Student: The target is a DUF3572 domain-containing protein from an unclassified Loktanella: MTPEYAEIIALQALAHVVADQDLSAAFMGPNGLSAGDMRAGATDPAFLAALLEFLCQRDDWVMAFCDAHGHAYEVPMQARYSLPGNEEVSWT

The starting nanobody, numbered sequentially along its chain, is: QVQLQESGGGLVQAGGSLRLSCVASGRTSTGTLDVWFRQAPGKERKFVAAIYKGNIIYAESVKGRFTISRDNAKNTVHLQMNSLKPEDTAVYYCHSIDFGPFSIYWGKGTQVTVSS

Co-folded model of the target and the binder:
Amino acid sequence: MTPEYAEIIALQALAHVVADQDLSAAFMGPNGLSAGDMRAGATDPAFLAALLEFLCQRDDWVMAFCDAHGHAYEVPMQARYSLPGNEEVSWT
Amino acid sequence: QVQLQESGGGLVQAGGSLRLSCVASGRTSTGTLDVWFRQAPGKERKFVAAIYKGNIIYAESVKGRFTISRDNAKNTVHLQMNSLKPEDTAVYYCHSIDFGPFSIYWGKGTQVTVSS
């Protein structure tokens, strides 16, 4: 998946999370995020990667997103690792 | 309340051009992510082009041939498709995400058929 496609998937996921009261509470509340922070995150690949990682914590969240957007269920995780600037190195 | 309506699809010969339009009714926001997707028979829906706050992204297969644009005054997104190929044959969907209320919209699709 290209970085450009991954960014669009992540933006779709961002909108999906904010529109769902349960998902928005689970993501925004613990992280102290406002609606303004979510809008600012739309241009930040690291923020988008974190959002996709959050969405992928549960299979039912992934399936609901993908069903609503016509995506295969592996697409959000593929996008997570295809975003520009994403570090996949395993050392610390 | 917000509805997206695609228009401009049809049958065209290879090398020809079409201009798709997507009109958003019932929407007052201008800060939307607007996307064109297409779906060929028996295939997955695939990204074509997107526009968000002046940023534009194209799928590699359409770069240099397709141009996305947005007319904020009319709440309309356009896709100018030039140098059309038979592999561009698909149902084209407009898709809009309004980050203000965080609402997601899909159009019903418009058929584009490119004959050789």

All structures and binding outcomes here are computed, not measured.

Binder G100, in CDR3, only grazes target R39. Does G100L at least match the starting design?

Tutor: Yes, it is predicted to match it. Leucine packs against target R39, but binder F99 loses target L14, perhaps cancelling the gain. The start remains the running best.

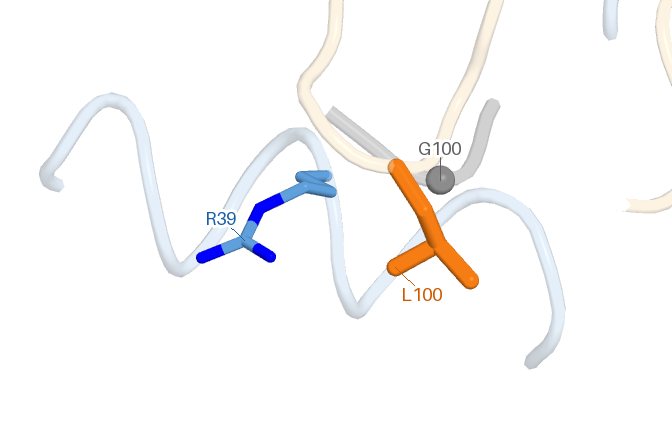
G100L beside target R39, with the old side chain gray, the new one orange and target residues blue. These views use one predicted model apiece and draw its polar contacts as dashes; only those that persist from model to model count as bonds in the text.

Student: The next candidate combines D34M, Y52F and I104T, one in each CDR. Of the old residues, only I104 has a steady contact, with target A15. Upgrade or downgrade?

Tutor: A predicted upgrade, and the new running best. T104 hardly reaches target A15, and M34 and F52 make no steady contact. Elsewhere, binder F37 gains target I8, and binder R45 and F99 gain backbone hydrogen bonds to target Y5 and R39, which may explain the benefit. No single substitution can take the credit.

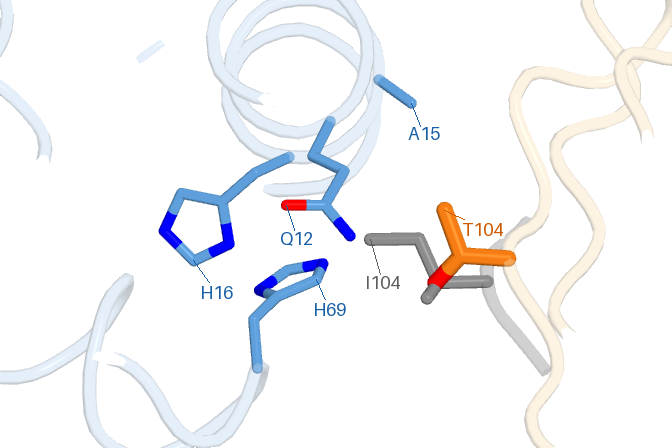
I104T with target Q12, A15, H16 and H69.

Student: Binder T28 in CDR1, and N55 and I56 in CDR2, have no lasting target contacts. Is the target bound less tightly after T28L, N55K and I56T?

Tutor: No, more tightly in the model, so all three carry forward. Binder K55 packs against target E4 and forms a salt bridge with E7. The pose shifts: the binder's framework F47 gains a backbone hydrogen bond with target G70, while its R45 loses target Y5. A positive charge plausibly suits the acidic patch, though its effect is not isolated.

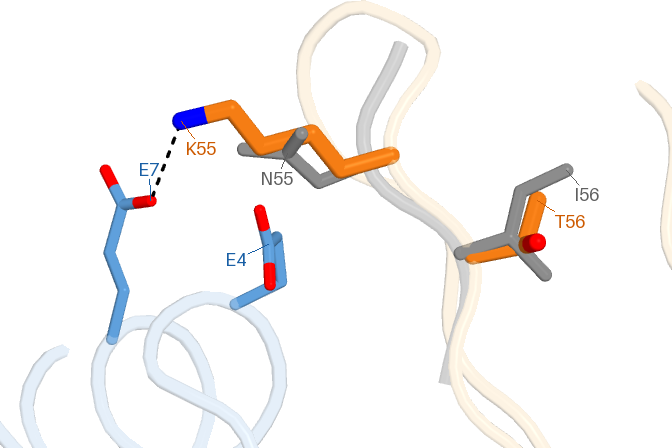
N55K and I56T with target E4 and E7.

Student: Binder V35 skims target Q12, F52 meets target I8 and L11, and F99 covers target L11, L14 and A42. Would ordering V35N, F52K and F99Y give me a better binder?

Tutor: No, a far worse one is expected. No reliable pose emerges, so the new contacts are unknown. All three substitutions add polarity, which probably suits this largely hydrophobic surface poorly.

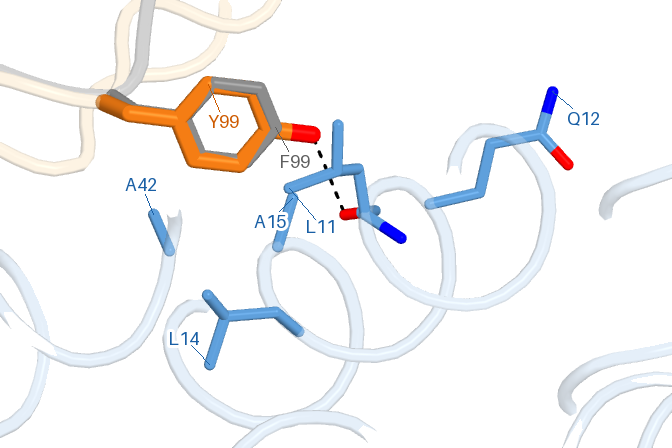
F99Y with target L11, Q12, L14, A15 and A42.

Student: Binder G100 still just brushes target R39. What is the predicted binding consequence of G100Y?

Tutor: None. Tyrosine rests against target R39, but that contact apparently adds little. Glycine stays.

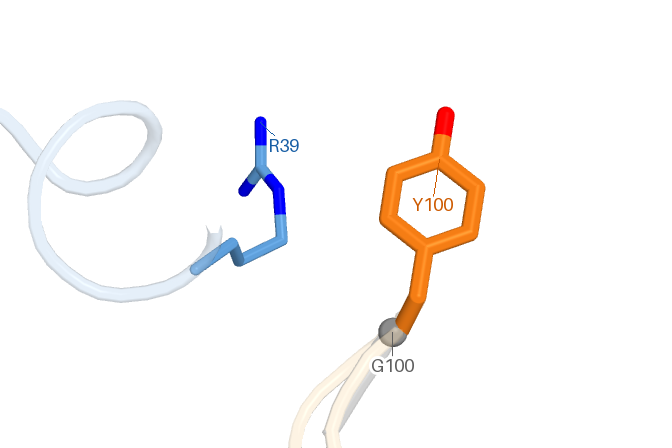
G100Y with target R39.

Student: Binder I57, in CDR2, lies against target Y5 and I8. Were the binder to carry I57G, how would it fare?

Tutor: Far better, by prediction, and it becomes the running best. Glycine scarcely reaches those residues, but binder F47 gains target Y5 and Q12, and binder F102 gains target A15, although binder F52 loses target I8. Removing the branched side chain may let the rest of the binder settle against the target's helix.

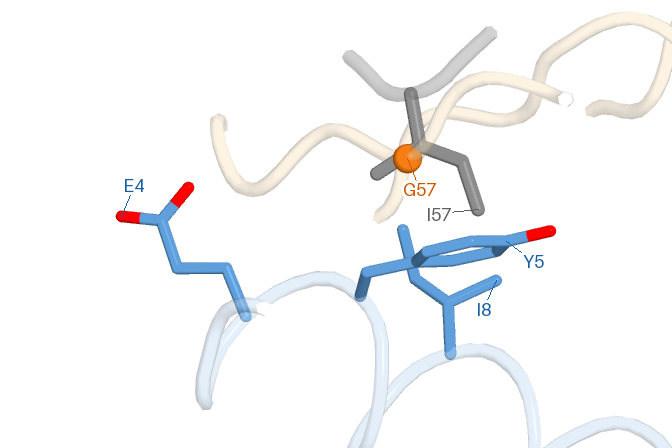
I57G with target E4, Y5 and I8.

Student: Binder L33, in CDR1, contacts target I8, F99 covers target L11, L14 and A42, and G100 grazes target R39. Does a candidate with L33P, F99D and G100S at least equal the running best?

Tutor: No, it is predicted to fall far short, with no dependable pose. Aspartate would put a charge against hydrophobic side chains, and proline may distort CDR1.

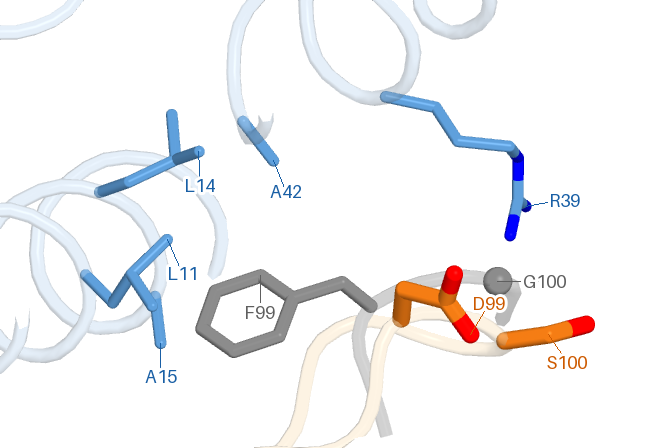
F99D and G100S with target L11, L14, A15, R39 and A42.

Student: Near those same F99 and G100 contacts, binder F102 nestles among target L14, A15, V18, M38 and R39. Are F99E, G100W and F102I an upgrade or a downgrade?

Tutor: A large computed downgrade, and the binder's placement is uncertain. Losing both phenylalanines probably strips CDR3 of its main hydrophobic anchors.

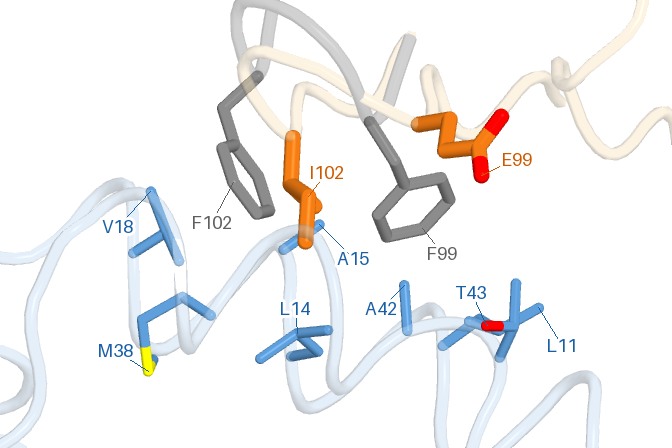
F102I and F99E with target L11, L14, A15, V18, M38, A42 and T43.

Student: Binder L33 and A50 both press on target I8, while binder Y58 skims target Y5. Is the target held less tightly after L33A, A50V and Y58V?

Tutor: Yes, far less tightly in the model. V50 keeps target I8, A33 only brushes target L11, and V58 has no stable contact. The pose shifts, costing binder F47 its contact with target Q12 and its hydrogen bond to G70. Redistributing bulk around target I8 may unseat the framework.

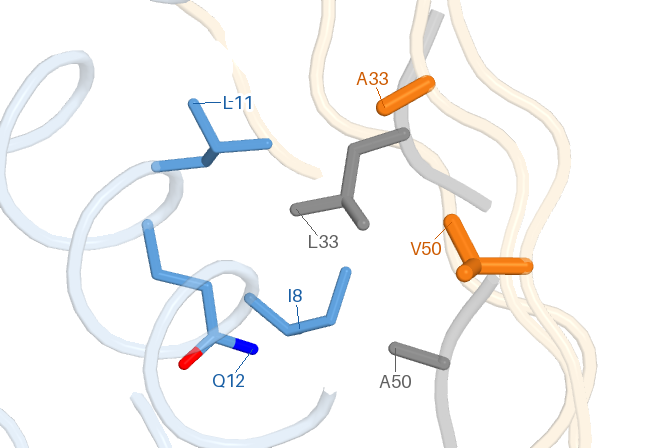
L33A and A50V with target I8, L11 and Q12.

Student: Binder F52 leans on target L11, while Y58 and G100 lightly touch target Y5 and R39. Would ordering F52M, Y58F and G100W give me a better binder?

Tutor: No, a much worse one is predicted. Without a trustworthy pose, contacts cannot explain why, or which substitution is responsible.

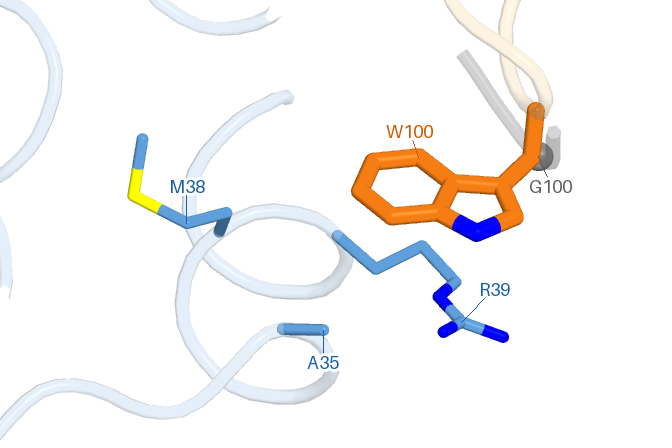
G100W with target A35, M38 and R39.

Student: G100R alone replaces that glycine at the edge of target R39. What is the modelled effect on binding?

Tutor: None. Arginine packs against target R39 despite their like charges. As with leucine and tyrosine, the position seems exposed enough to accept a side chain without profiting from it.

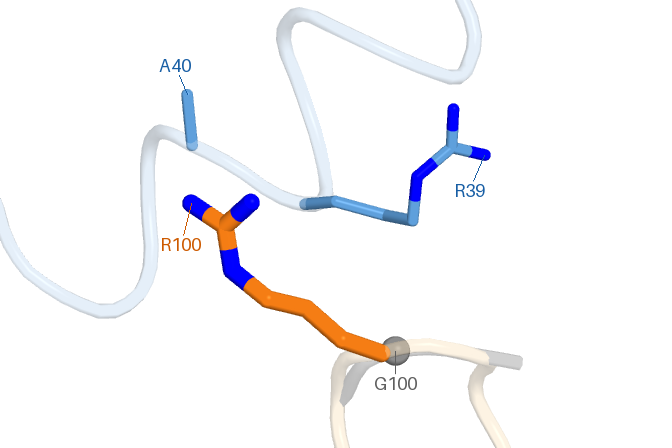
G100R with target R39 and A40.

Student: Binder G57 skims target Y5 and I8, A59 skims target Y5, and F102 occupies the patch around target V18. How would G57I, A59F and F102L fare against the running best?

Tutor: Likely far worse, with no convincing pose predicted. The candidate reverses the helpful I57G, and extra bulk near target Y5 may compound the loss of the ring at 102.

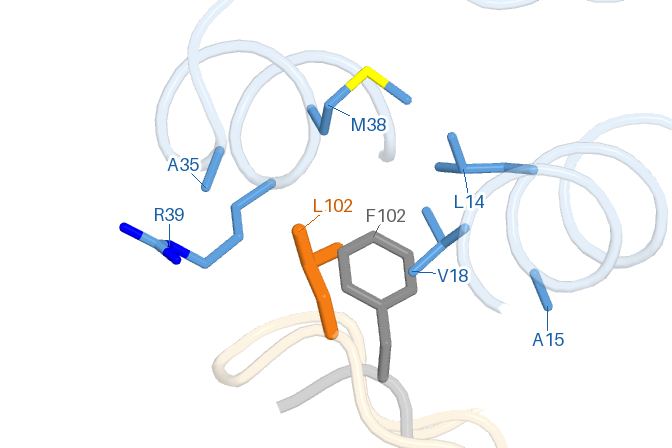
F102L with target L14, A15, V18, A35, M38 and R39.

Student: Binder K55 contacts target E4 and E7, I97 contacts target A15, and F102 fills its usual patch. Do K55R, I97Y and F102M clear the bar of the running best?

Tutor: No, they are predicted to fall short. R55 keeps the salt bridge and Y97 keeps target A15, but M102 holds only target V18 and R39. Its lost packing with target L14, A15 and M38 is a plausible cause.

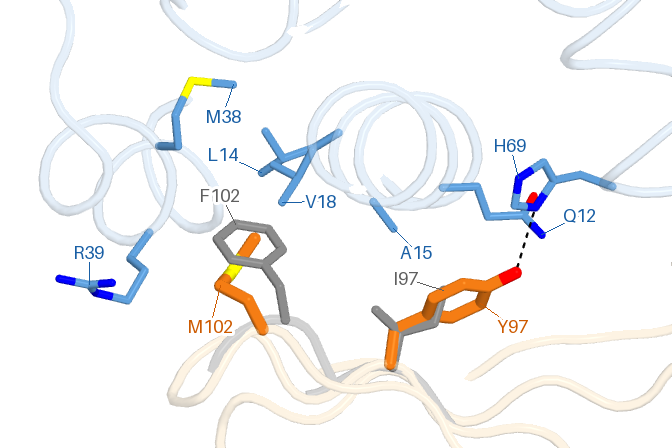
F102M and I97Y with target Q12, L14, A15, V18, M38, R39 and H69.

Student: F102L alone replaces the ring lying against target L14, A15, V18, M38 and R39. Upgrade or downgrade?

Tutor: A predicted downgrade. Leucine retains only target V18 and R39. Being hydrophobic seems insufficient here; the broad aromatic ring probably spans the patch better.

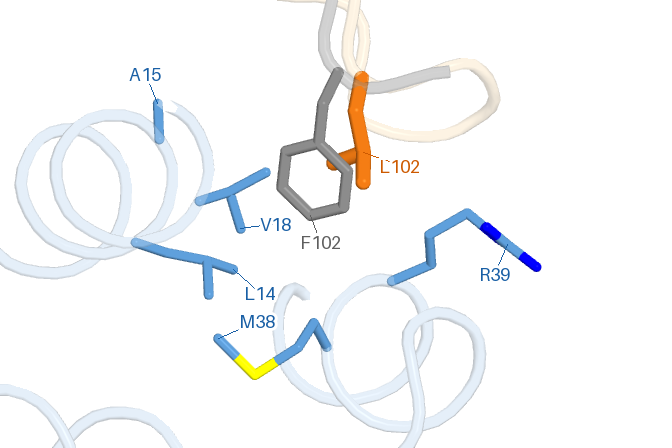
F102L with target L14, A15, V18, M38 and R39.

Student: Is the target bound less tightly when F102E replaces that same ring?

Tutor: Yes, far less tightly, as computed. Glutamate makes no lasting contact, even with the positive target R39. Burying its charge in the hydrophobic patch presumably costs too much.

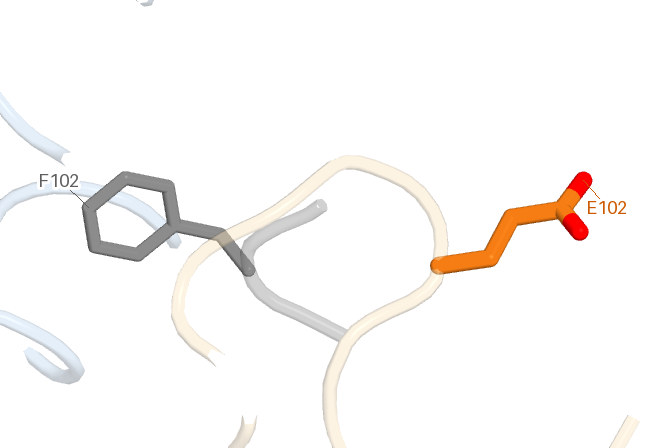
F102E, with no target residue near enough to be drawn.

Student: Binder K53 brushes target T43, T56 brushes target E4, Y5 and I8, and G57 the latter two. Would ordering K53L, T56V and G57W give me a better binder?

Tutor: No, a far worse one is expected. L53 and V56 make no steady contact, while W57 packs against target E4 and hydrogen-bonds to E7. The pose shifts, with binder F37 losing target H69 and binder F47 losing target Q12 and G70. The bulky tryptophan may push the framework out of place.

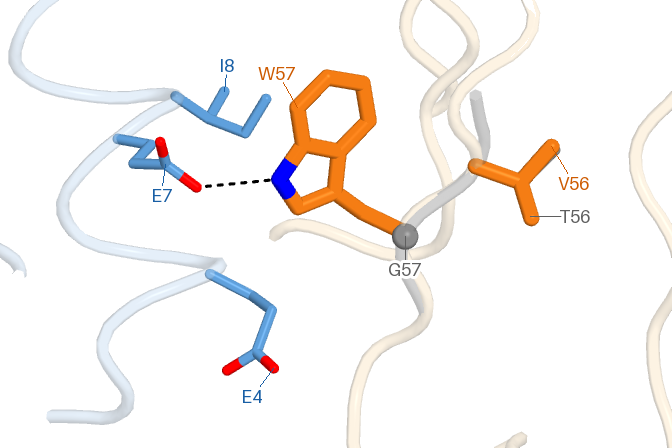
G57W and T56V with target E4, E7 and I8.

Student: Binder K55 pairs with target E7, T56 skims the same helix, and F99 covers target L11, L14 and A42. What verdict describes binding after K55S, T56K and F99A?

Tutor: Decline, and the predicted drop is large. The pose is unresolved, but removing both the salt-bridging lysine and an aromatic anchor could account for it.

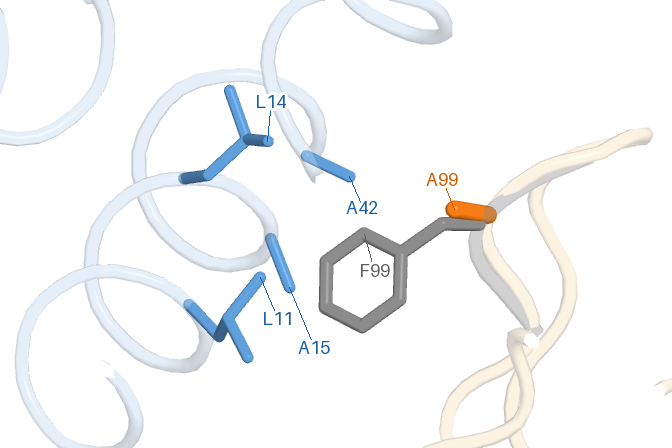
F99A with target L11, L14, A15 and A42.

Student: K55R, G57A and F102L alter the partner of target E7, the glycine near target Y5 and I8, and the ring over target V18. How would that binder fare?

Tutor: Likely far worse than the running best, the model says. R55 keeps the salt bridge, A57 packs against target Y5 and I8, and L102 reaches only target V18 and R39. The drop exceeds that of F102L alone, so even a methyl at 57 may hurt, though R55 could contribute.

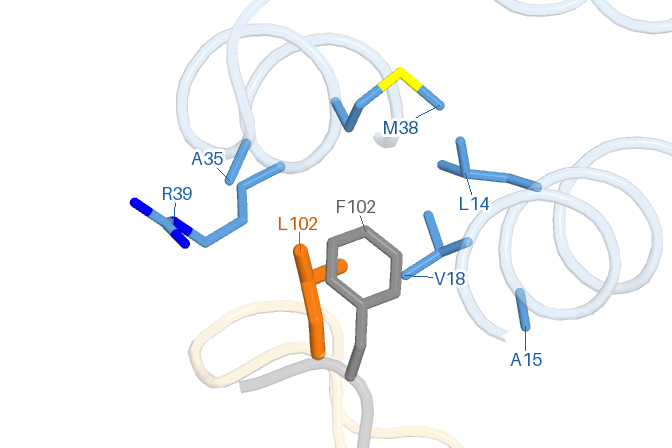
F102L with target L14, A15, V18, A35, M38 and R39.

Student: Which design is best overall?

Tutor: The one carrying T28L, D34M, Y52F, N55K, I56T, I57G and I104T. It has a confidently modelled interface and is predicted to bind far better than the start: QVQLQESGGGLVQAGGSLRLSCVASGRLSTGTLMVWFRQAPGKERKFVAAIFKGKTGYAESVKGRFTISRDNAKNTVHLQMNSLKPEDTAVYYCHSIDFGPFSTYWGKGTQVTVSS

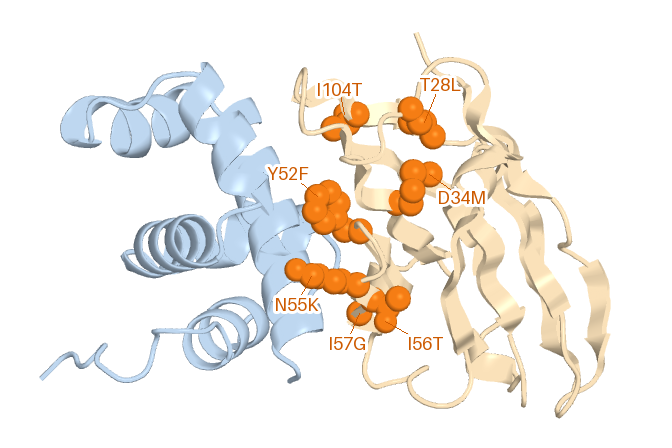
The final complex, with the target pale blue, the binder pale orange and side chains that differ from the start as orange spheres.

Student: What does this target want from a binder?

Tutor: The predictions favor two phenylalanines in CDR3: F99 against target L11, L14 and A42, and F102 across target L14, A15, V18, M38 and R39. The evidence is firmer for F102, since F99 changes only alongside other substitutions. Hydrophobic binder residues L33, A50, F52 and I97 cover target I8, L11 and A15, and a positive residue at binder position 55 pairs with target E7. The binder's framework contributes too, with F37 against target H69 and F47 against target Y5, Q12 and H71, its backbone bonded to G70.

They also favor glycine at binder position 57, where removing a side chain brings the largest gain. Leucine, tyrosine or arginine at 100 adds contact without predicted benefit. They disfavor bulk at 57, smaller side chains at 102, and charges facing the hydrophobic patch.